# Mutating an antibody Fv against a putative pterin-4-alpha-carbinolamine dehydratase

Target, a putative pterin-4-alpha-carbinolamine dehydratase from Bacteroidota: MKPVLTDSELHLAIPTLKAWKIENDHLVKHFRFDDFSEAFAFMSRVALLSEKLNHHAHWLAVYNKVSLSLQTHEAGGITEKDLEFARMVDDFAD

Starting Fv, with heavy (H:) and light (L:) chains each numbered sequentially: VH: QVQLVESGAEVKKPGSSVKVSCKASGGTFDLHIVSWVRQAPGRGLEWMGRFDLDDDEANYAQNFPGRVTITADKSTSTVYMELRSLTSDDTAVYYCAREFLLYFLGVWGQGTMVTVSS VL: AIRMTQSPSTLSASVGDRVTITCRASQTISGLVAWYQQKPGKAPKLLIYDVSILESGVPSRFSGSGSGTEFTLTISSLQPDDFATYYCQQSDEDEIFTFGQGTRLEIK

Predicted complex (target, then binder):
């Protein structure tokens, strides 16, 4: 099990990500799309990534808005698995 | 570990204004979106409005028409709520809360008691 | 605006009891529902978000469920620390927040 990242480790890692932030000890990013179809396409890509990494985000979708919330539940915090997930989401071409 | 610290209790006369501050402390904490919620003594919670520090936009509840202004100072990680034209009905504890996932209130300040009396 | 009505307003119960608090929306909502616990003299604390997801550190005896217009908070085996006031909250697509009036859970 990957260890929970310290505040110092997160401080160094967050700037290397594209607009991910820490909310309630979760690594969070908010997305806005043109419409539901684009939001659903994005969520489908996230689902495939979740299977590939065997790591799951909590996601919340309201029409054209999607929020992803990442945490390693068994560790009780943000780990390197969450950072890897976030980096791969950032690599999605559009 | 991360806390929202509000300014101290206030006693105000009817017709005046109050401005409450809410500052983040501890950890690597960005405010992003902060809501204000009040609670009159013995009563429930009432959402007042929010400020989005990323967009510099405020949104207000309809039950405070023209009386609330919410602003922020990004350099000090502080959000302010000003309530004008006070009446005794505005006696309440005023909470700031950082939003979580846009739709929930994750981290709350300790509350600021504002008492409006003659 | 959407109204949230909680029932009961006051609930008396004993340690070990199963308790359920209900929150009803005035119209069908998308399920952006949270539950907060507030103890006297303290700020509210987020317990449950998105209807059923427990916040970190919340005991597993708490659970949330519901859809449409009816949402519930359940405590499966009441503990002394659970005597408090509970609020439901919903958000809509315009990100407007509405709270229920609260349910005060008292020791019997």

All structures and effects on binding were computed, and none was tested by experiment.

## Design 1: H:p.Asp55Phe, L:p.Asp50Glu and L:p.Glu55Tyr

H:Asp55 had no steady target contact. In CDR-L2, L:Asp50 touched target His58 and Leu60, and L:Glu55 hydrogen-bonded to Asn24 (target residues carry no prefix). Predicted engagement improved, and this design replaced the starting Fv as the reference.

The pose shifted. H:Phe55 lay against Arg32, L:Tyr55 contacted Asn24 and hydrogen-bonded to Glu23, and L:Glu50 retained a hydrogen bond to His58. The added aromatic packing may have helped, though no mutation was tested alone.

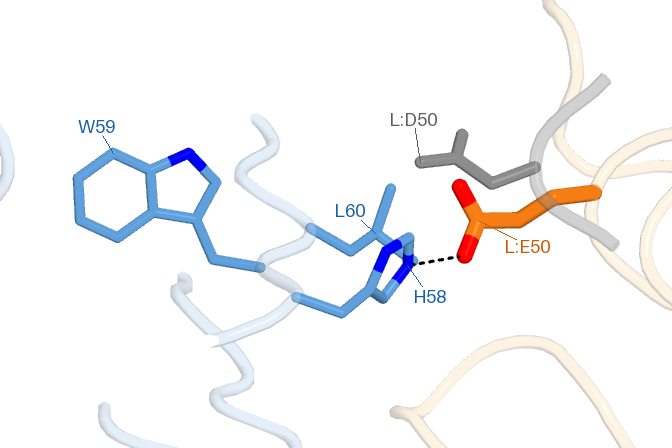
L:p.Asp50Glu, with the old side chain gray, the new one orange, and target His58, Trp59 and Leu60 blue. Here and below, any dashes link polar atoms that lie close in one sampled model; only those that persist from model to model count as bonds in the text.

## Design 2: H:p.Phe55Tyr, H:p.Leu101Ile and H:p.Gly106Leu

H:Phe55 contacted Arg32, while in CDR-H3, H:Leu101 rested on Ser67 and H:Gly106 grazed Glu23. The mutations amounted to a large downgrade in predicted binding and were dropped.

H:Tyr55 gained a hydrogen bond to the Arg32 backbone, H:Ile101 switched to Leu60, and H:Leu106 pressed against Glu23. Branching near the backbone or added bulk may have displaced CDR-H3.

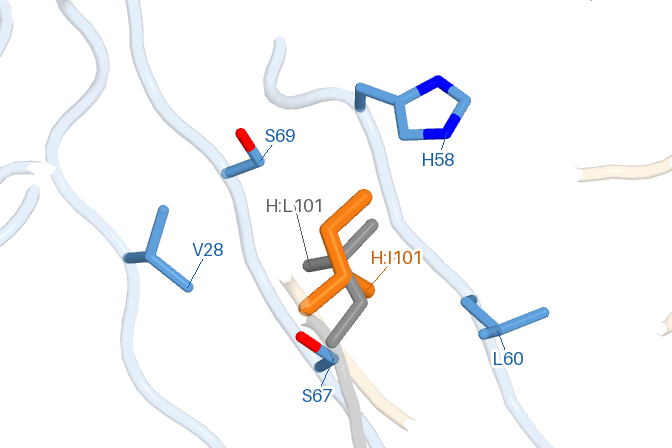
H:p.Leu101Ile with target Val28, Leu60 and Ser67.

## Design 3: H:p.Ile33Ala

H:Ile33, in CDR-H1, lay against His30. When introduced alone, alanine impaired predicted binding, so isoleucine stayed.

H:Ala33 made no lasting contact, suggesting that a methyl group was too short to cover the histidine ring.

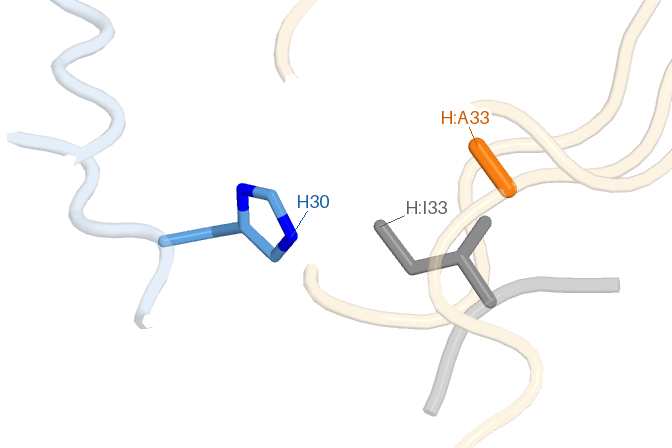
H:p.Ile33Ala with target His30.

## Design 4: H:p.Ile33Leu, H:p.Arg98Ile and H:p.Tyr103Ile

H:Ile33 touched His30, and H:Tyr103 covered Leu60 and Val62. H:Arg98, although near the positive Lys21, formed a salt bridge with Glu23 and a hydrogen bond to the Ile22 backbone. The computed result was a severe regression, and the reference stood.

The Fv could not be placed reliably on the target, so no contacts were available to explain the loss.

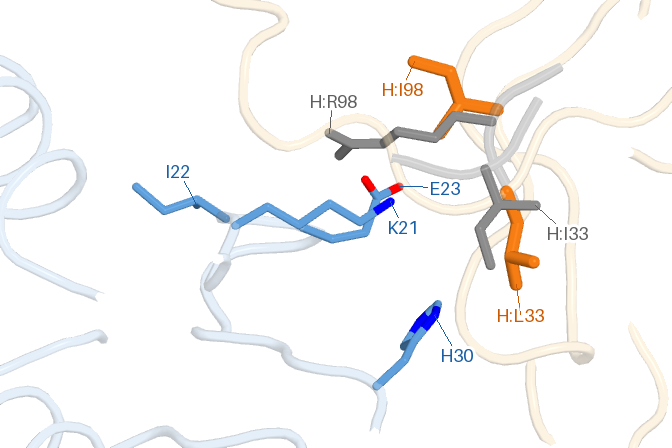
H:p.Arg98Ile and H:p.Ile33Leu with target Lys21, Ile22, Glu23 and His30.

## Design 5: H:p.Leu102Trp

H:Leu102, in CDR-H3, contacted His30 and Lys65. With tryptophan there, affinity was expected to increase, and this design became the reference.

H:Trp102 kept both contacts, reached Phe31 and Arg32, and hydrogen-bonded to the backbones of Phe31 and Val66. Neighboring H:Leu101 gained a backbone hydrogen bond to His30. The indole probably suited these strands because it offered both a broad packing face and a hydrogen-bond donor.

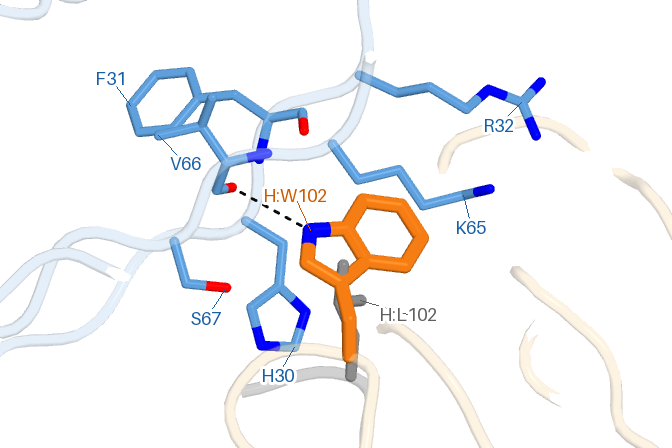
H:p.Leu102Trp with target His30, Phe31, Arg32, Lys65 and Val66.

## Design 6: H:p.Arg98Tyr, L:p.Ile53Asp and L:p.Glu95Phe

H:Arg98 and L:Glu95 formed salt bridges with Glu23 and Lys65, respectively, while L:Ile53 brushed His58. Predicted engagement fell sharply, and the mutations were discarded.

H:Tyr98 and L:Phe95 still touched those partners, the tyrosine also hydrogen-bonding to Lys21, and L:Asp53 remained peripheral. Aromatic packing apparently could not replace two charge pairs.

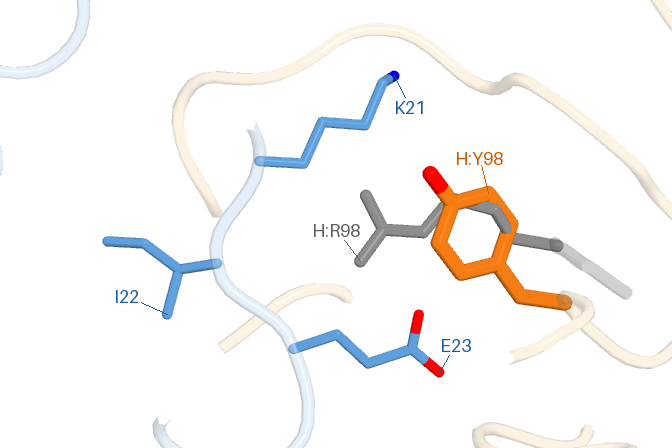
H:p.Arg98Tyr with target Lys21, Ile22 and Glu23.

## Design 7: H:p.Phe55Tyr, H:p.Leu101Gly and L:p.Tyr55Ile

H:Phe55 touched Arg32, H:Leu101 engaged His30 and Ser67, and L:Tyr55 contacted Glu23 and Asn24. This set was a major downgrade in modeled binding and was not kept.

H:Tyr55 stayed on Arg32, but H:Gly101 made only glancing contacts and L:Ile55 lost the hydrogen bond to Glu23. Reduced packing and a more flexible CDR-H3 were plausible causes.

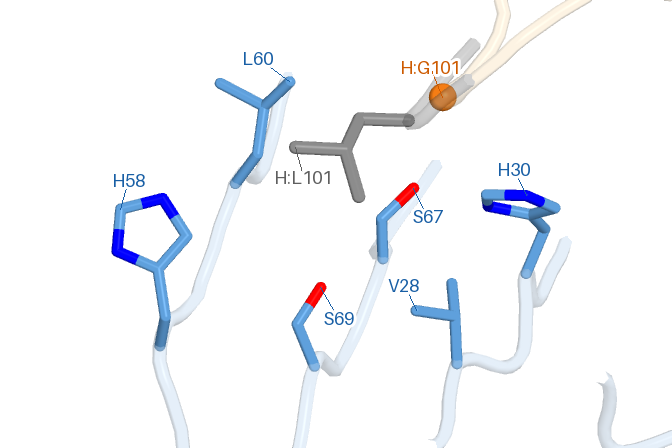
H:p.Leu101Gly with target His30, Leu60 and Ser67.

## Design 8: H:p.Phe29Ser, H:p.Glu99Leu and H:p.Tyr103Phe

H:Phe29 had no stable contact, the H:Glu99 backbone hydrogen-bonded to Lys21, and H:Tyr103 covered Leu60 and Val62. Introduced together, the mutations improved predicted binding, and all three entered the reference.

H:Ser29 still lacked a partner, H:Leu99 only skimmed the target, and H:Phe103 kept both hydrophobic contacts. Phenylalanine may have suited that nonpolar patch, and removing a negative charge near Glu23 may have helped, but the contacts did not clearly explain the gain.

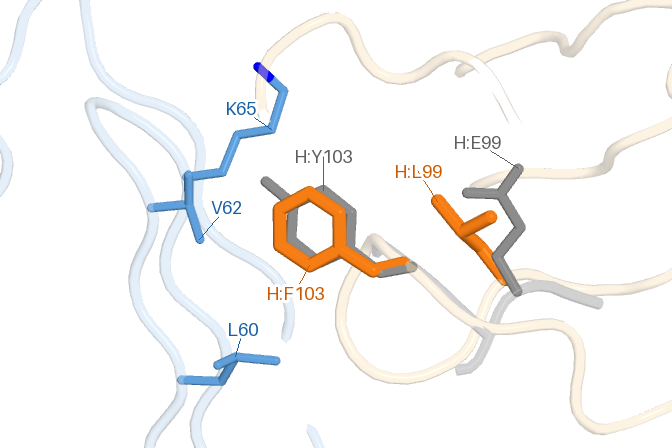
H:p.Tyr103Phe and H:p.Glu99Leu with target Leu60, Val62 and Lys65.

## Design 9: H:p.Leu101Val, H:p.Phe104Tyr and L:p.Glu93His

H:Leu101 engaged His30 and Ser67, H:Phe104 rested on Leu60, and L:Glu93 grazed Val62. The prediction was a regression from the reference, which was retained.

H:Val101 preserved the leucine's contacts and L:His93 stayed marginal, but H:Tyr104 lost Leu60. Its hydroxyl may have been poorly accommodated beside that hydrophobic side chain.

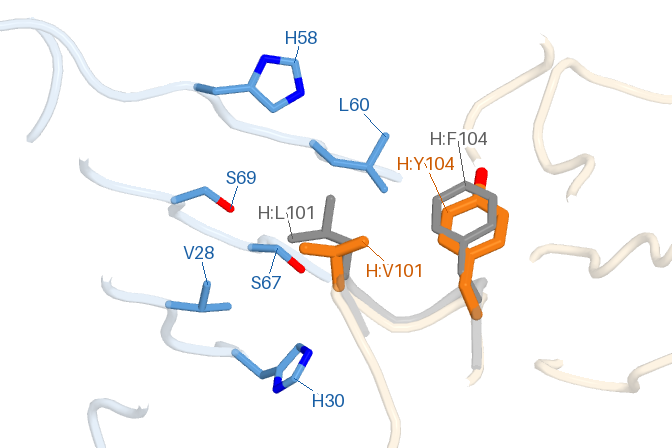
H:p.Leu101Val and H:p.Phe104Tyr with target His30, Leu60 and Ser67.

## Design 10: H:p.Phe55Gly, H:p.Arg98Gln and H:p.Leu99Tyr

H:Phe55 lay on Arg32, H:Arg98 paired with Glu23, and H:Leu99 skimmed Lys21, Glu23 and His30. With these mutations, affinity was expected to decrease, so they were set aside.

Neither H:Gly55 nor H:Gln98 held a steady contact, and H:Tyr99 added little. Losing the packing and the salt bridge probably outweighed any relief of repulsion from Lys21.

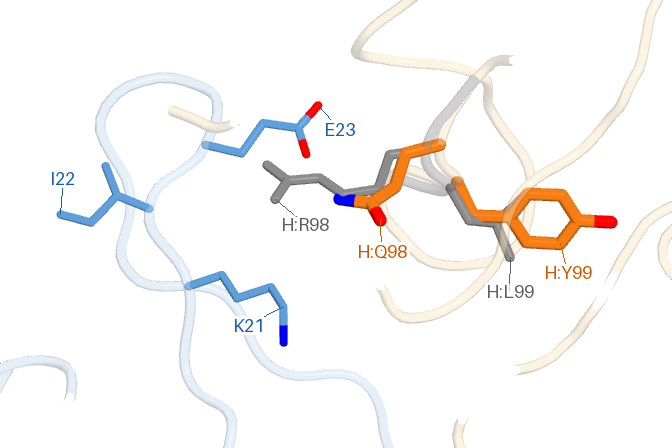
H:p.Arg98Gln and H:p.Leu99Tyr with target Lys21, Ile22 and Glu23.

## Design 11: H:p.Phe100Trp, H:p.Leu101Pro and L:p.Leu32Met

H:Phe100 covered Glu23 and Asn24, the H:Leu101 backbone hydrogen-bonded to His30, and L:Leu32 touched Leu60 and Val62. Modeled engagement was greatly reduced, leaving the reference unchanged.

No dependable binding geometry emerged. Proline lacks an amide hydrogen and restricts the backbone, so it may have disrupted CDR-H3, but the cause remained unresolved.

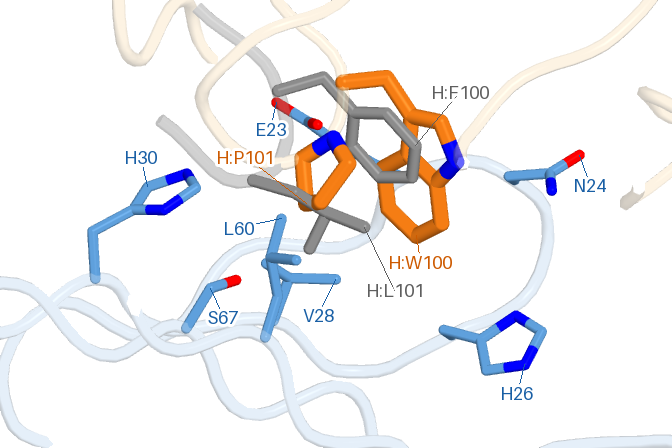
H:p.Phe100Trp and H:p.Leu101Pro with target Glu23, Asn24, His30 and Ser67.

## Design 12: H:p.Phe100Ser

The H:Phe100 ring lay across Glu23 and Asn24. Serine was a steep downgrade in predicted binding and was rejected.

H:Ser100 hydrogen-bonded to Glu23, but the ring's packing disappeared, as did the backbone hydrogen bond between H:Trp102 and His30. Even beside polar target residues, a large nonpolar face seemed worth more than one new hydrogen bond.

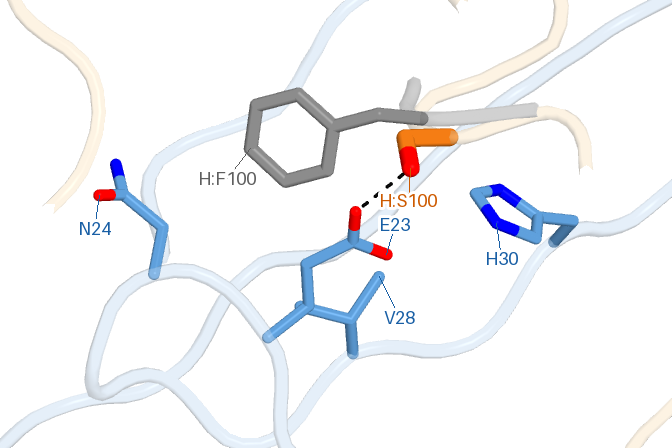
H:p.Phe100Ser with target Glu23, Asn24, Val28 and His30.

## Design 13: H:p.Phe55Tyr, H:p.Glu57Asp and H:p.Trp102Leu

H:Phe55 and H:Glu57, in CDR-H2, both engaged Arg32, while H:Trp102 spanned the strands bearing Phe31 and Val66. In this binder, the mutations strongly impaired computed binding and were dropped.

H:Tyr55 hydrogen-bonded to the Arg32 backbone, and H:Asp57 preserved a salt bridge to that residue. H:Leu102 retained only His30 and Lys65. Loss of the tryptophan's network probably contributed, consistent with design 5.

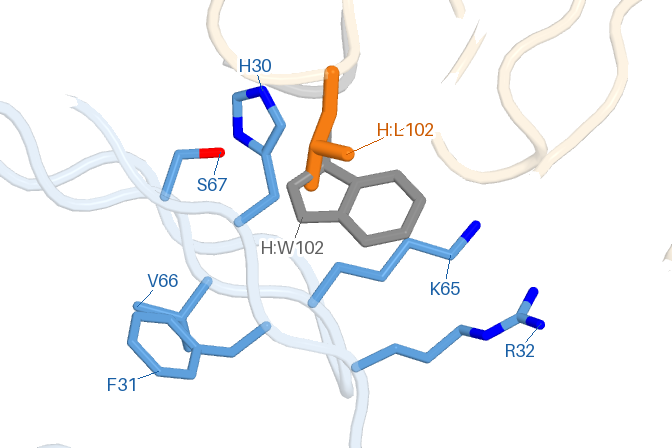
H:p.Trp102Leu with target His30, Phe31, Arg32, Lys65 and Val66.

## Design 14: H:p.Asp30Glu, H:p.Phe100Ile and L:p.Tyr55Phe

H:Asp30 had no steady partner, whereas H:Phe100 and L:Tyr55 both contacted Glu23 and Asn24. With these mutations, expected affinity decreased greatly, and the reference stood.

H:Glu30 reached Lys21, but H:Ile100 kept only Glu23, and L:Phe55, lacking the hydroxyl, kept only Asn24. CDR-H3 also lost hydrogen bonds to His30 and Phe31, suggesting that a looser hold around Glu23 unsettled the loop.

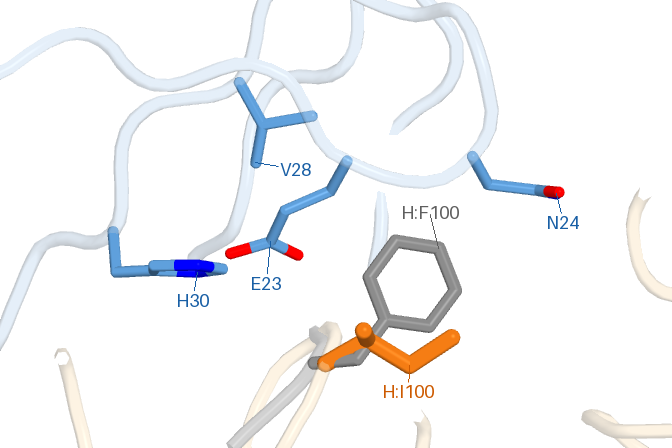
H:p.Phe100Ile with target Glu23, Asn24, Val28 and His30.

## Design 15: H:p.Gly106Asp

H:Gly106 lay just within reach of Glu23. Aspartate markedly reduced predicted engagement and was not adopted.

H:Asp106 placed its carboxylate near that of Glu23, and L:Tyr55 lost its packing and hydrogen bond there. Charge repulsion was a likely cause, perhaps with crowding, since leucine at this position had also accompanied a large loss.

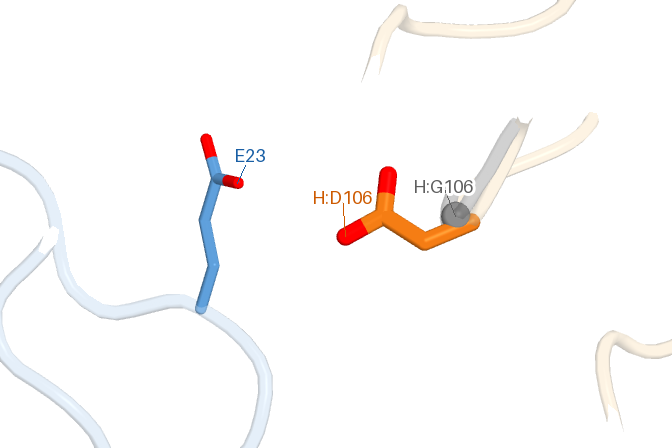
H:p.Gly106Asp with target Glu23.

## The final design and what the predictions favored

Design 8 was the best overall, with predicted binding far better than that of the starting Fv. It carried H:p.Phe29Ser, H:p.Asp55Phe, H:p.Glu99Leu, H:p.Leu102Trp, H:p.Tyr103Phe, L:p.Asp50Glu and L:p.Glu55Tyr, and its interface was modeled with confidence.

Final sequence: VH: QVQLVESGAEVKKPGSSVKVSCKASGGTSDLHIVSWVRQAPGRGLEWMGRFDLDFDEANYAQNFPGRVTITADKSTSTVYMELRSLTSDDTAVYYCARLFLWFFLGVWGQGTMVTVSS VL: AIRMTQSPSTLSASVGDRVTITCRASQTISGLVAWYQQKPGKAPKLLIYEVSILYSGVPSRFSGSGSGTEFTLTISSLQPDDFATYYCQQSDEDEIFTFGQGTRLEIK

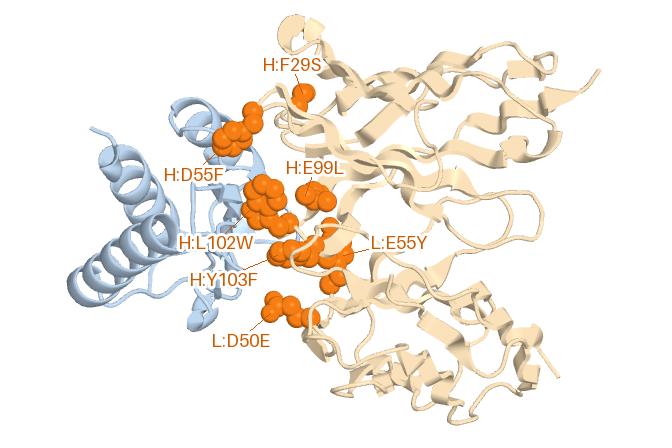
The final complex, with the target pale blue, the binder pale orange and the mutated side chains as orange spheres.

The predictions favored an aromatic CDR-H3 laid across the target's strands. Single mutations gave the clearest support to H:Trp102 for packing and backbone hydrogen bonds around Phe31 and Val66, H:Phe100 for covering Glu23 and Asn24, and H:Ile33 for hydrophobic bulk near His30.

Combined mutations suggested keeping H:Leu101 against Ser67 and nonpolar rings at H:Phe103 and H:Phe104 over the Leu60 and Val62 patch. Around this core, the models favored complementary charges: H:Arg98 with Glu23, H:Glu57 with Arg32, and L:Glu95 with Lys65. H:Phe55 supplied a ring against Arg32, and L:Tyr55 a hydrogen bond to Glu23.

The predictions disfavored an acidic replacement for H:Gly106 and smaller side chains in place of H:Ile33, H:Phe100 or H:Trp102. Less certainly, they argued against adding bulk at H:Gly106, replacing H:Leu101 with glycine, proline or a beta-branched residue, and trading salt bridges for packing.